# Designing a minibinder for a GIY-YIG domain-containing protein

The target is a GIY-YIG domain-containing protein from Bradyrhizobium.

Target sequence: MSNIPLSELVKKPFVPVYCSWTGASGALYQFQLDALGSITYFPMSGVYIFSRDLGGGSHYPVYVGETDSFQRRLTDQLWAHHALDAIRKHGATHINTLSIAGDRAKRLYVETDLRNALNPPCNKQ

Starting binder sequence: QERERERERERERERERSARELSPANKSYDEIIELLKNMLILQYQYPYIYSSMSSGQRAELDSLIPANIDALKRMDPNFNLQDVYLSIQ

In silico complex, binder last:
């Protein structure tokens, strides 16, 4: 790390890891996958999934939510998240994010589509 | 002592290279946008990488970000930093 020139760090951007989730509609959504607590998030809106790493690239869906700000929900308030106790008890290891600019209706549609397909244990009503 | 002076000379060469390669001078709008995206990712999104950089590298990165933003604003009066954030993901 300390031996790498700044110009090399800047010109070689990090390649995100992605995880795909299929909604009840059949739509395939490509989420950015990051280990819990490993990054800070920009103030973008969208849908997020807490997941447990099962190995071999497979993930178990623990909680699906939406927000108008990933920065607020997943960086500033992560450890005060209303479902965090249940999420941690189910062994969540990662956060998946999909940015959806603009309309809250689009975020709610995608959130519902995924909740209906995945039936996450920490979204029970 | 000789190794310390050699390390100091290497750091100076790195700063000169960074100033040439990462400043907005002689770069297109799209080139500056790409550099700015990568700089913001390093400064903010990956705090463990940012903290592992040397203090000189952090200070240089922190000064290059506003320099590149200012250049973009001069090229495009409608420039909006939020659009850069949206393009990262």

All structures and binding effects described here come from computation rather than measurement.

## Design 1: Tyr44Leu

Problem: With the starting binder as the parent, what does the replacement Tyr44Leu in helix 2 do?

Solution: It is predicted to destabilize the complex greatly, so the parent stays. Binder Tyr44 lies against target Thr40, Tyr41 and Phe42, and hydrogen-bonds to target Gln71 and the Tyr41 backbone. Leucine has neither a ring nor a hydroxyl, which may explain the loss, but this design has no reliable bound structure to inspect.

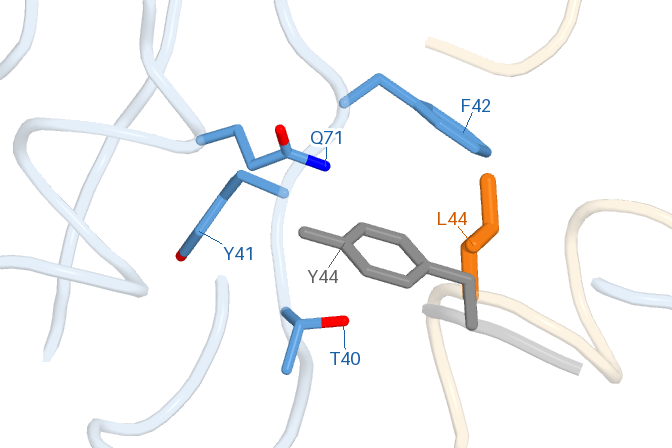
Tyr44Leu is shown with the old side chain in gray, the new one in orange, and target Thr40, Tyr41, Phe42 and Gln71 in blue. Throughout, dashed lines are the polar contacts of just the one model drawn; some don't hold up in repeat predictions, and the text doesn't count them.

## Design 2: Ser52Met

Problem: How does the binder fare with Ser52Met in helix 3?

Solution: It is predicted to bind far better and becomes the parent. Both side chains touch target Met1, but the longer, nonpolar methionine probably makes a better hydrophobic partner. Contacts also shift elsewhere: binder Ser18 gains a hydrogen bond to the target Ser7 backbone and binder Gln45 gains one to target Gln32, while binder Tyr44 loses its bond to target Gln71. The benefit may therefore not be wholly local.

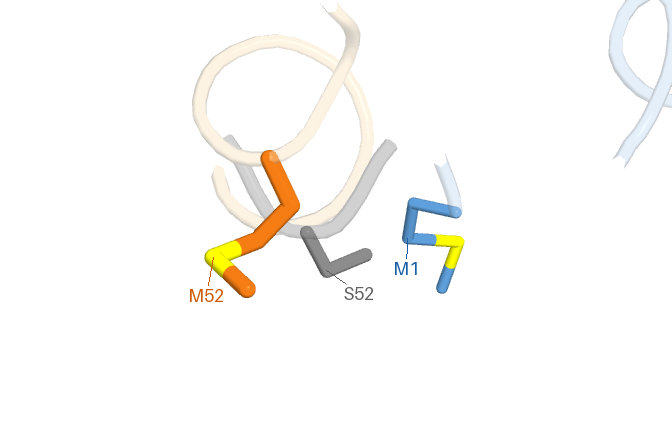
Ser52Met appears beside target Met1.

## Design 3: Asn38Tyr

Problem: What follows from Asn38Tyr in the binder's second helix?

Solution: Predicted binding is much worse, and the parent is retained. Tyrosine rests against target Val10, as asparagine does, so that contact alone does not explain the result. Binder Gln45 loses its contacts with target Gln32 and Ile39, suggesting that the bulky ring disturbs how the helix sits.

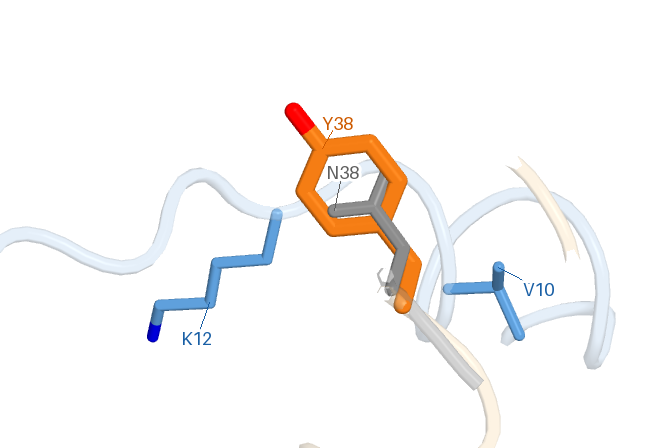
Asn38Tyr is drawn with target Val10 and Lys12.

## Design 4: Ile41Thr

Problem: Binder helix 2 receives Ile41Thr. How does the complex respond?

Solution: The replacement is predicted to destabilize it and is not kept. Either residue contacts target Phe14, but threonine is smaller and more polar, and probably covers the aromatic ring less well. Binder Gln45 also loses touch with target Ile39.

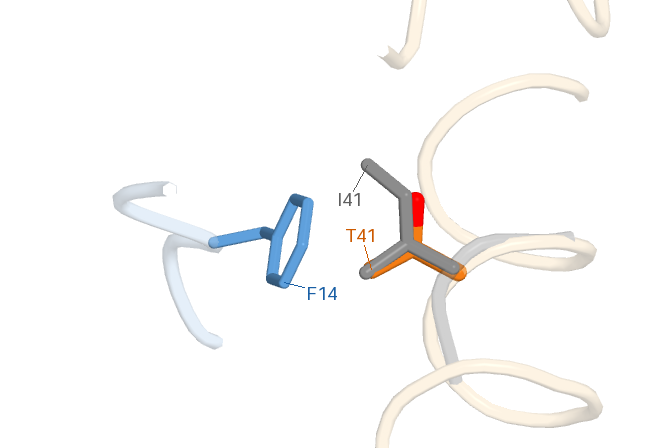
Ile41Thr is shown next to target Phe14.

## Design 5: Tyr85Phe

Problem: What is the effect of Tyr85Phe in binder helix 5?

Solution: The design is predicted to bind far worse, so Tyr85 stays. In the parent, this tyrosine lies across target Phe42, Pro43 and Met44. With phenylalanine, the binder cannot be placed with confidence. Only the hydroxyl is removed, and it makes no modelled hydrogen bond to the target, so the contacts leave this large effect unexplained.

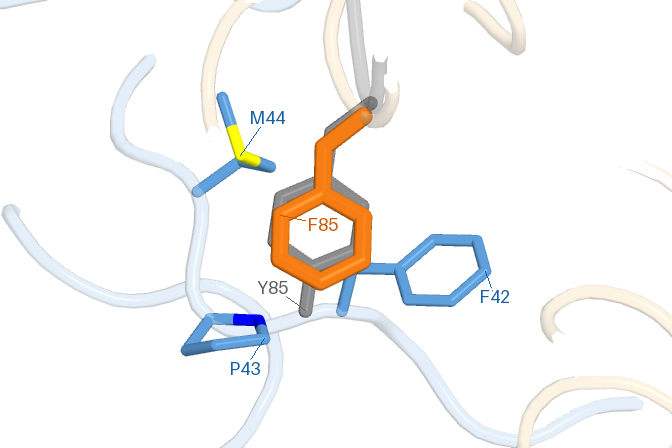
Tyr85Phe appears with target Phe42, Pro43 and Met44.

## Design 6: Asn38Gly

Problem: How does a binder with Asn38Gly in helix 2 compare with the parent?

Solution: It is predicted to bind better and becomes the parent, carrying Gly38 and Met52. Asparagine sits against target Val10, whereas glycine only grazes it. Farther away, binder Gln82 gains a hydrogen bond to the target Pro43 backbone. Glycine usually costs a helix some stability, but here the absence of a side chain may let the proteins settle together more comfortably, consistent with the result for tyrosine.

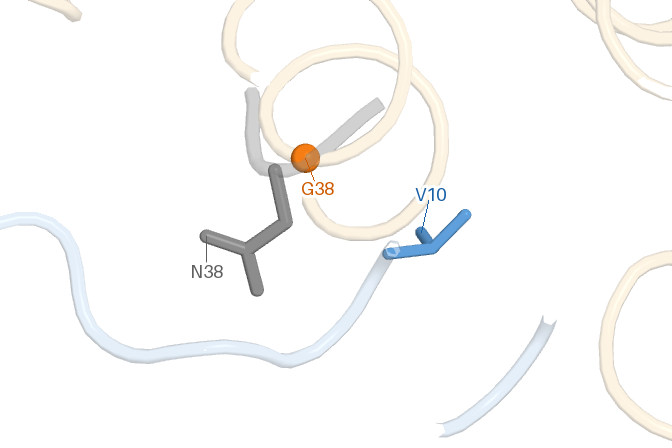
Asn38Gly is drawn beside target Val10.

## Design 7: Leu22Tyr

Problem: What happens when binder helix 1 carries Leu22Tyr?

Solution: A large destabilization of the complex is predicted, and Leu22 is retained. The leucine nestles against Leu6, Ser7 and Val10 on a target helix. Tyrosine's longer, rigid ring and polar tip may fit this mostly nonpolar patch poorly, although the design gives no dependable binding arrangement to confirm that.

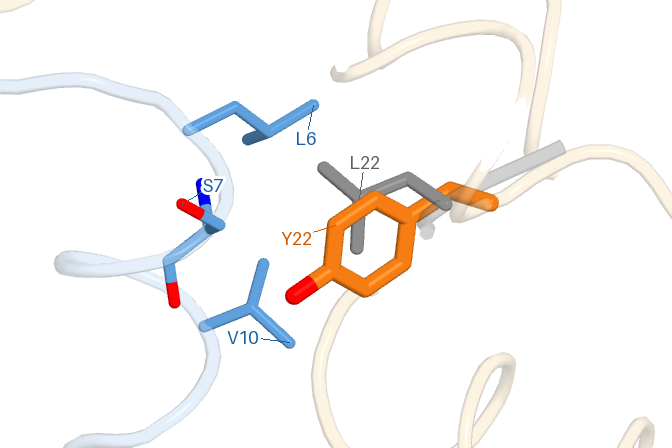
Leu22Tyr is shown with target Leu6, Ser7 and Val10.

## Design 8: Leu86Thr

Problem: How does Leu86Thr in the binder's fifth helix affect binding?

Solution: Binding is predicted to be much worse, leaving the parent in place. Binder Leu86 contacts target Met44, Ser99 and Ala101, while threonine only brushes Met44 and Ala101. Binder Gln82 also loses contact with target Met44. The shorter, more polar side chain probably cannot supply the same hydrophobic cover.

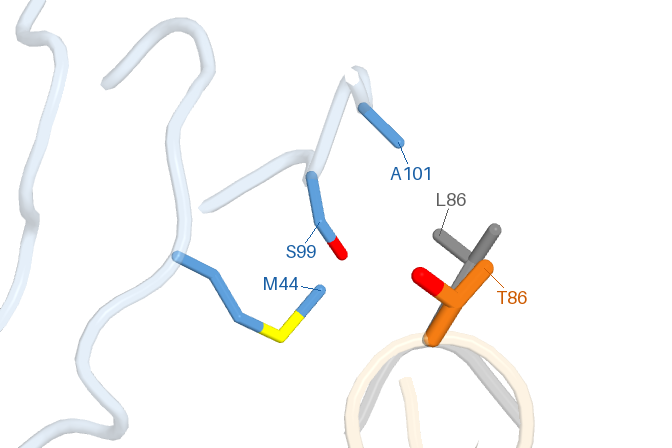
Leu86Thr appears with target Met44, Ser99 and Ala101.

## Design 9: Leu40Glu

Problem: What does Leu40Glu in binder helix 2 do to the complex?

Solution: It is predicted to destabilize the complex severely and is dropped. Binder Leu40 leans on target Phe42, a ring that binder Tyr44 and Tyr85 also contact. How the glutamate design would sit on the target is uncertain. A likely cause of the loss is the cost of bringing a charge out of water and into this nonpolar cluster.

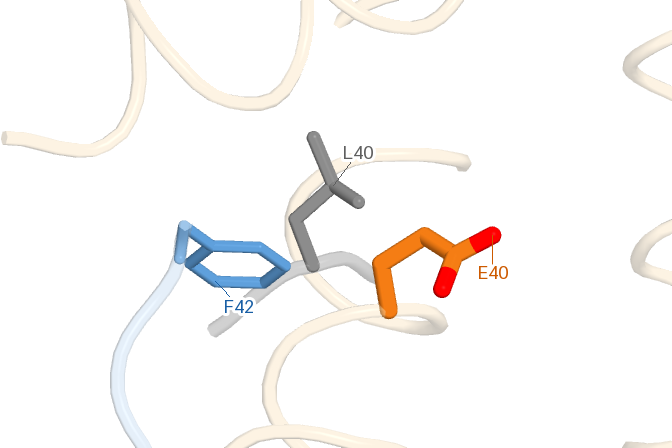
Leu40Glu is drawn next to target Phe42.

## Design 10: Glu21Gln

Problem: Binder helix 1 takes the replacement Glu21Gln. What is the outcome?

Solution: Predicted binding is essentially unchanged, and the parent keeps Glu21. Both residues touch and hydrogen-bond to target Ser7. Glutamate's salt bridge with target Lys11 becomes a hydrogen bond with glutamine, which suggests that a neutral polar group of similar reach serves about as well as the charge.

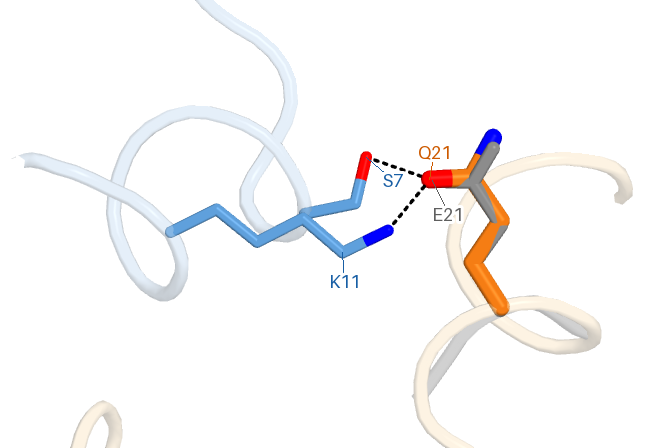
Glu21Gln is shown with target Ser7 and Lys11.

## Design 11: Gly38Trp

Problem: How does the binder fare with Gly38Trp in helix 2?

Solution: It is predicted to bind far worse, so Gly38 remains. Glycine makes only glancing contact with target Val10, and tryptophan yields no trustworthy bound structure. With glycine favored over asparagine and both aromatic replacements disfavored, the simplest inference is that this position has little room.

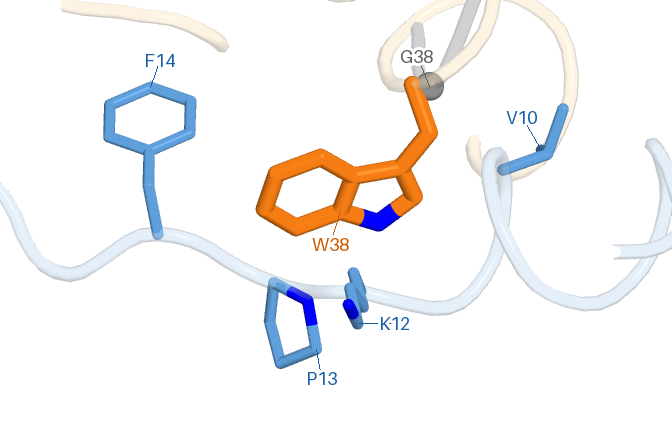
Gly38Trp appears with target Val10, Lys12, Pro13 and Phe14.

## Design 12: Leu86Glu

Problem: What results from Leu86Glu in binder helix 5?

Solution: The complex is predicted to be strongly destabilized, and the parent stands. Glutamate scarcely meets target Met44, Ser99 and Ala101, all of which leucine sits against. As with threonine, binder Gln82 loses its contact with target Met44. Glutamate has ample length, so nonpolar character appears to matter here as well as reach.

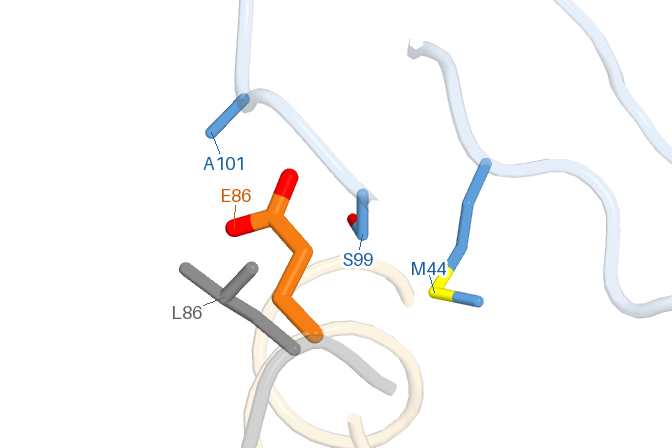
Leu86Glu is drawn with target Met44, Ser99 and Ala101.

## Design 13: Tyr44Leu

Problem: What does Tyr44Leu do in helix 2 of a parent that now carries Gly38 and Met52?

Solution: Once again the design is predicted to bind much worse and is set aside. This time the contacts can be compared. Leucine preserves the binder's backbone hydrogen bonds to target Thr40 and still touches target Phe42, but loses tyrosine's contacts with target Tyr41 and Pro43. Binder Gln45, Tyr46 and Pro47 also lose contacts, so the broad ring may help seat this whole stretch.

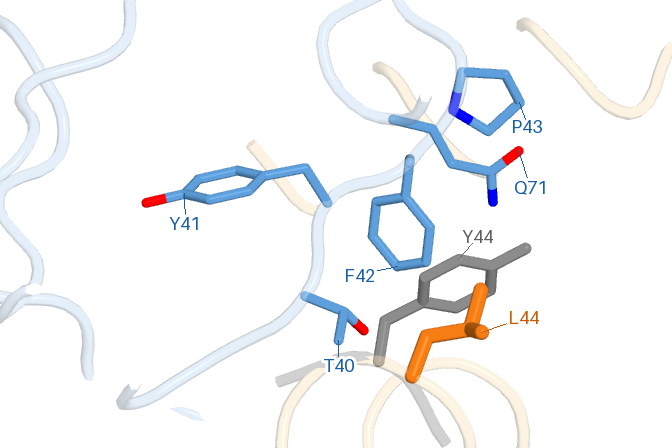
Tyr44Leu is shown with target Thr40, Tyr41, Phe42, Pro43 and Gln71.

## Design 14: Gln45Lys

Problem: How does the complex respond to Gln45Lys at the end of binder helix 2?

Solution: The replacement is predicted to stabilize it and joins Gly38 and Met52 in the parent. Glutamine touches target Phe14 and hydrogen-bonds to target Gln32. Lysine gives up that bond but keeps the Phe14 contact, reaches target Ile39 and Phe42, and hydrogen-bonds to the target Thr40 backbone. Its long hydrocarbon stem and terminal amine seem to suit nonpolar side chains beside a backbone carbonyl. The gain comes even though binder Leu22 and Met39 lose contact with target Val10.

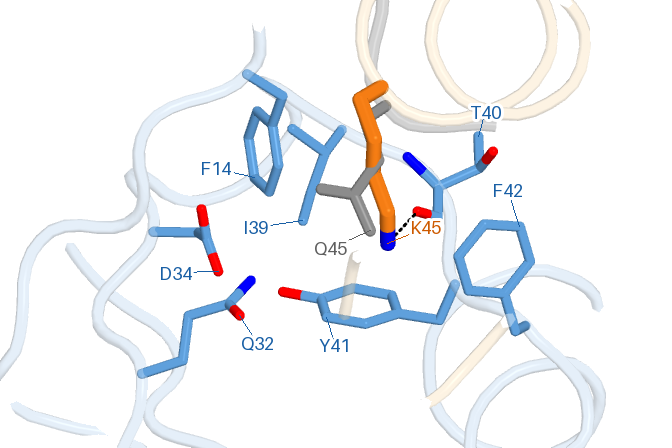
Gln45Lys appears with target Phe14, Gln32, Asp34, Ile39, Thr40, Tyr41 and Phe42.

## Design 15: Lys45Asp

Problem: What is the effect of Lys45Asp at that same binder position?

Solution: Far worse binding is predicted, so Lys45 is kept. No convincing placement emerges for the aspartate design. Its short, negative side chain probably cannot span target Phe14, Ile39 and Phe42, and a carboxylate cannot donate lysine's hydrogen bond to the target Thr40 backbone. Length and charge change together, so their effects cannot be separated.

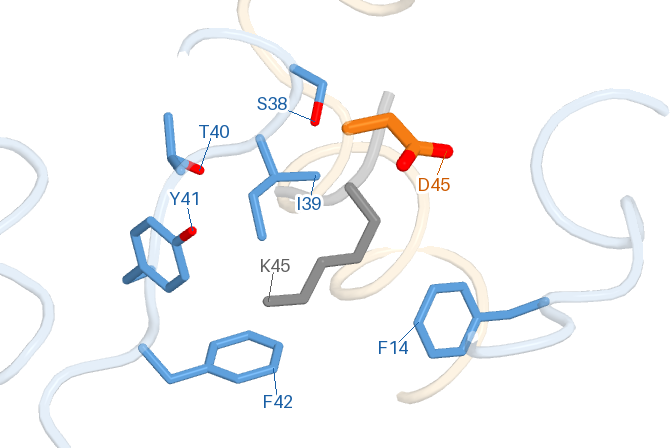
Lys45Asp is drawn with target Phe14, Ser38, Ile39, Thr40, Tyr41 and Phe42.

## Design 16: Leu86Ala

Problem: How does a binder with Leu86Ala in helix 5 compare with the parent?

Solution: It is predicted to bind much worse and is not carried forward. Leucine presses against target Met44 in this parent, whereas alanine hardly reaches it. Alanine adds no polar group, so lost packing is the likeliest cause, an explanation that also fits threonine and glutamate.

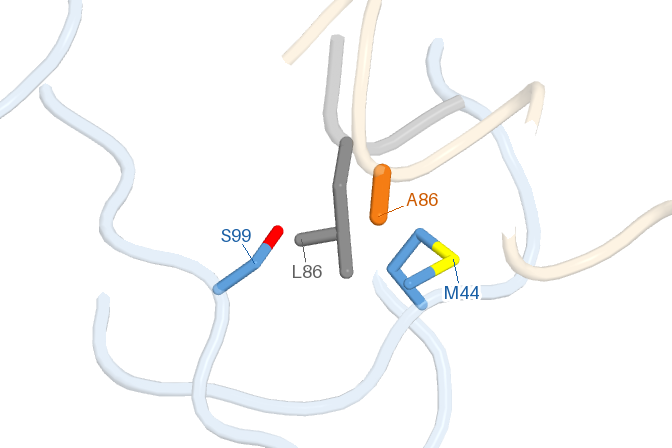
Leu86Ala is shown beside target Met44 and Ser99.

## Design 17: Gln89His

Problem: What follows from Gln89His at the binder's C-terminus, just past helix 5?

Solution: The replacement is predicted to destabilize the complex greatly, and Gln89 stays. Glutamine hydrogen-bonds to target Ser99 and, through its own backbone, to target Gln32. Histidine makes neither bond and only skims Gln32, perhaps because its ring cannot match the flexible amide's geometry. Among other shifts, binder Tyr44 loses its packing against target Thr40 and Tyr41.

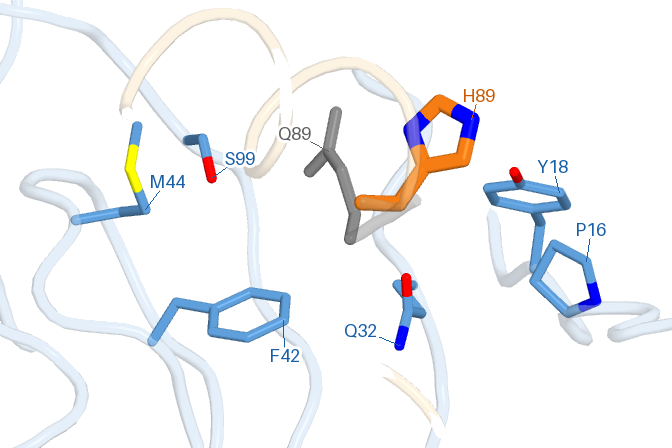
Gln89His appears with target Pro16, Tyr18, Gln32, Phe42, Met44 and Ser99.

## The final binder

The best design overall is Design 14, which combines Asn38Gly, Gln45Lys and Ser52Met. It is predicted to bind far better than the starting binder, and its interface is modelled with confidence.

Final binder sequence: QERERERERERERERERSARELSPANKSYDEIIELLKGMLILQYKYPYIYSMMSSGQRAELDSLIPANIDALKRMDPNFNLQDVYLSIQ

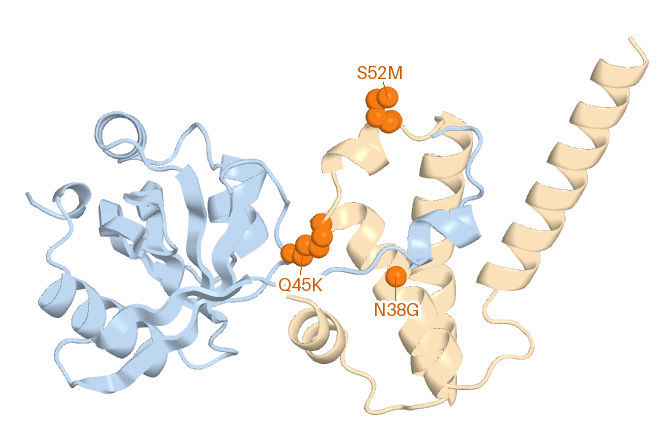
The whole final complex shows the target in pale blue and the binder in pale orange, with orange spheres for the side chains that differ from the start.

## What this target wants from a binder

The predictions favor nonpolar and aromatic cover for the target loop from Ile39 to Met44. Binder Leu40, Tyr44 and Tyr85 gather around target Phe42, while binder Leu86 supplies a sizeable hydrophobic side chain for target Met44. At binder position 45, they favor a long side chain ending in a hydrogen-bond donor, with lysine ahead of glutamine.

Near the target's N-terminus, they favor binder Met52 against target Met1, binder Leu22 against target Leu6 and Ser7, and binder Ile41 against target Phe14. Glycine is the best residue tried at binder position 38. Among the binder's polar contacts, position 21 accepts glutamate or glutamine, whereas position 89 prefers glutamine to histidine.

On the binder, the predictions argue against bulky rings at positions 22 and 38, acidic residues at 40, 45 and 86, and smaller side chains at 41 and 86. They also favor keeping tyrosine at 44 and 85, where leucine and phenylalanine, respectively, are poor substitutes.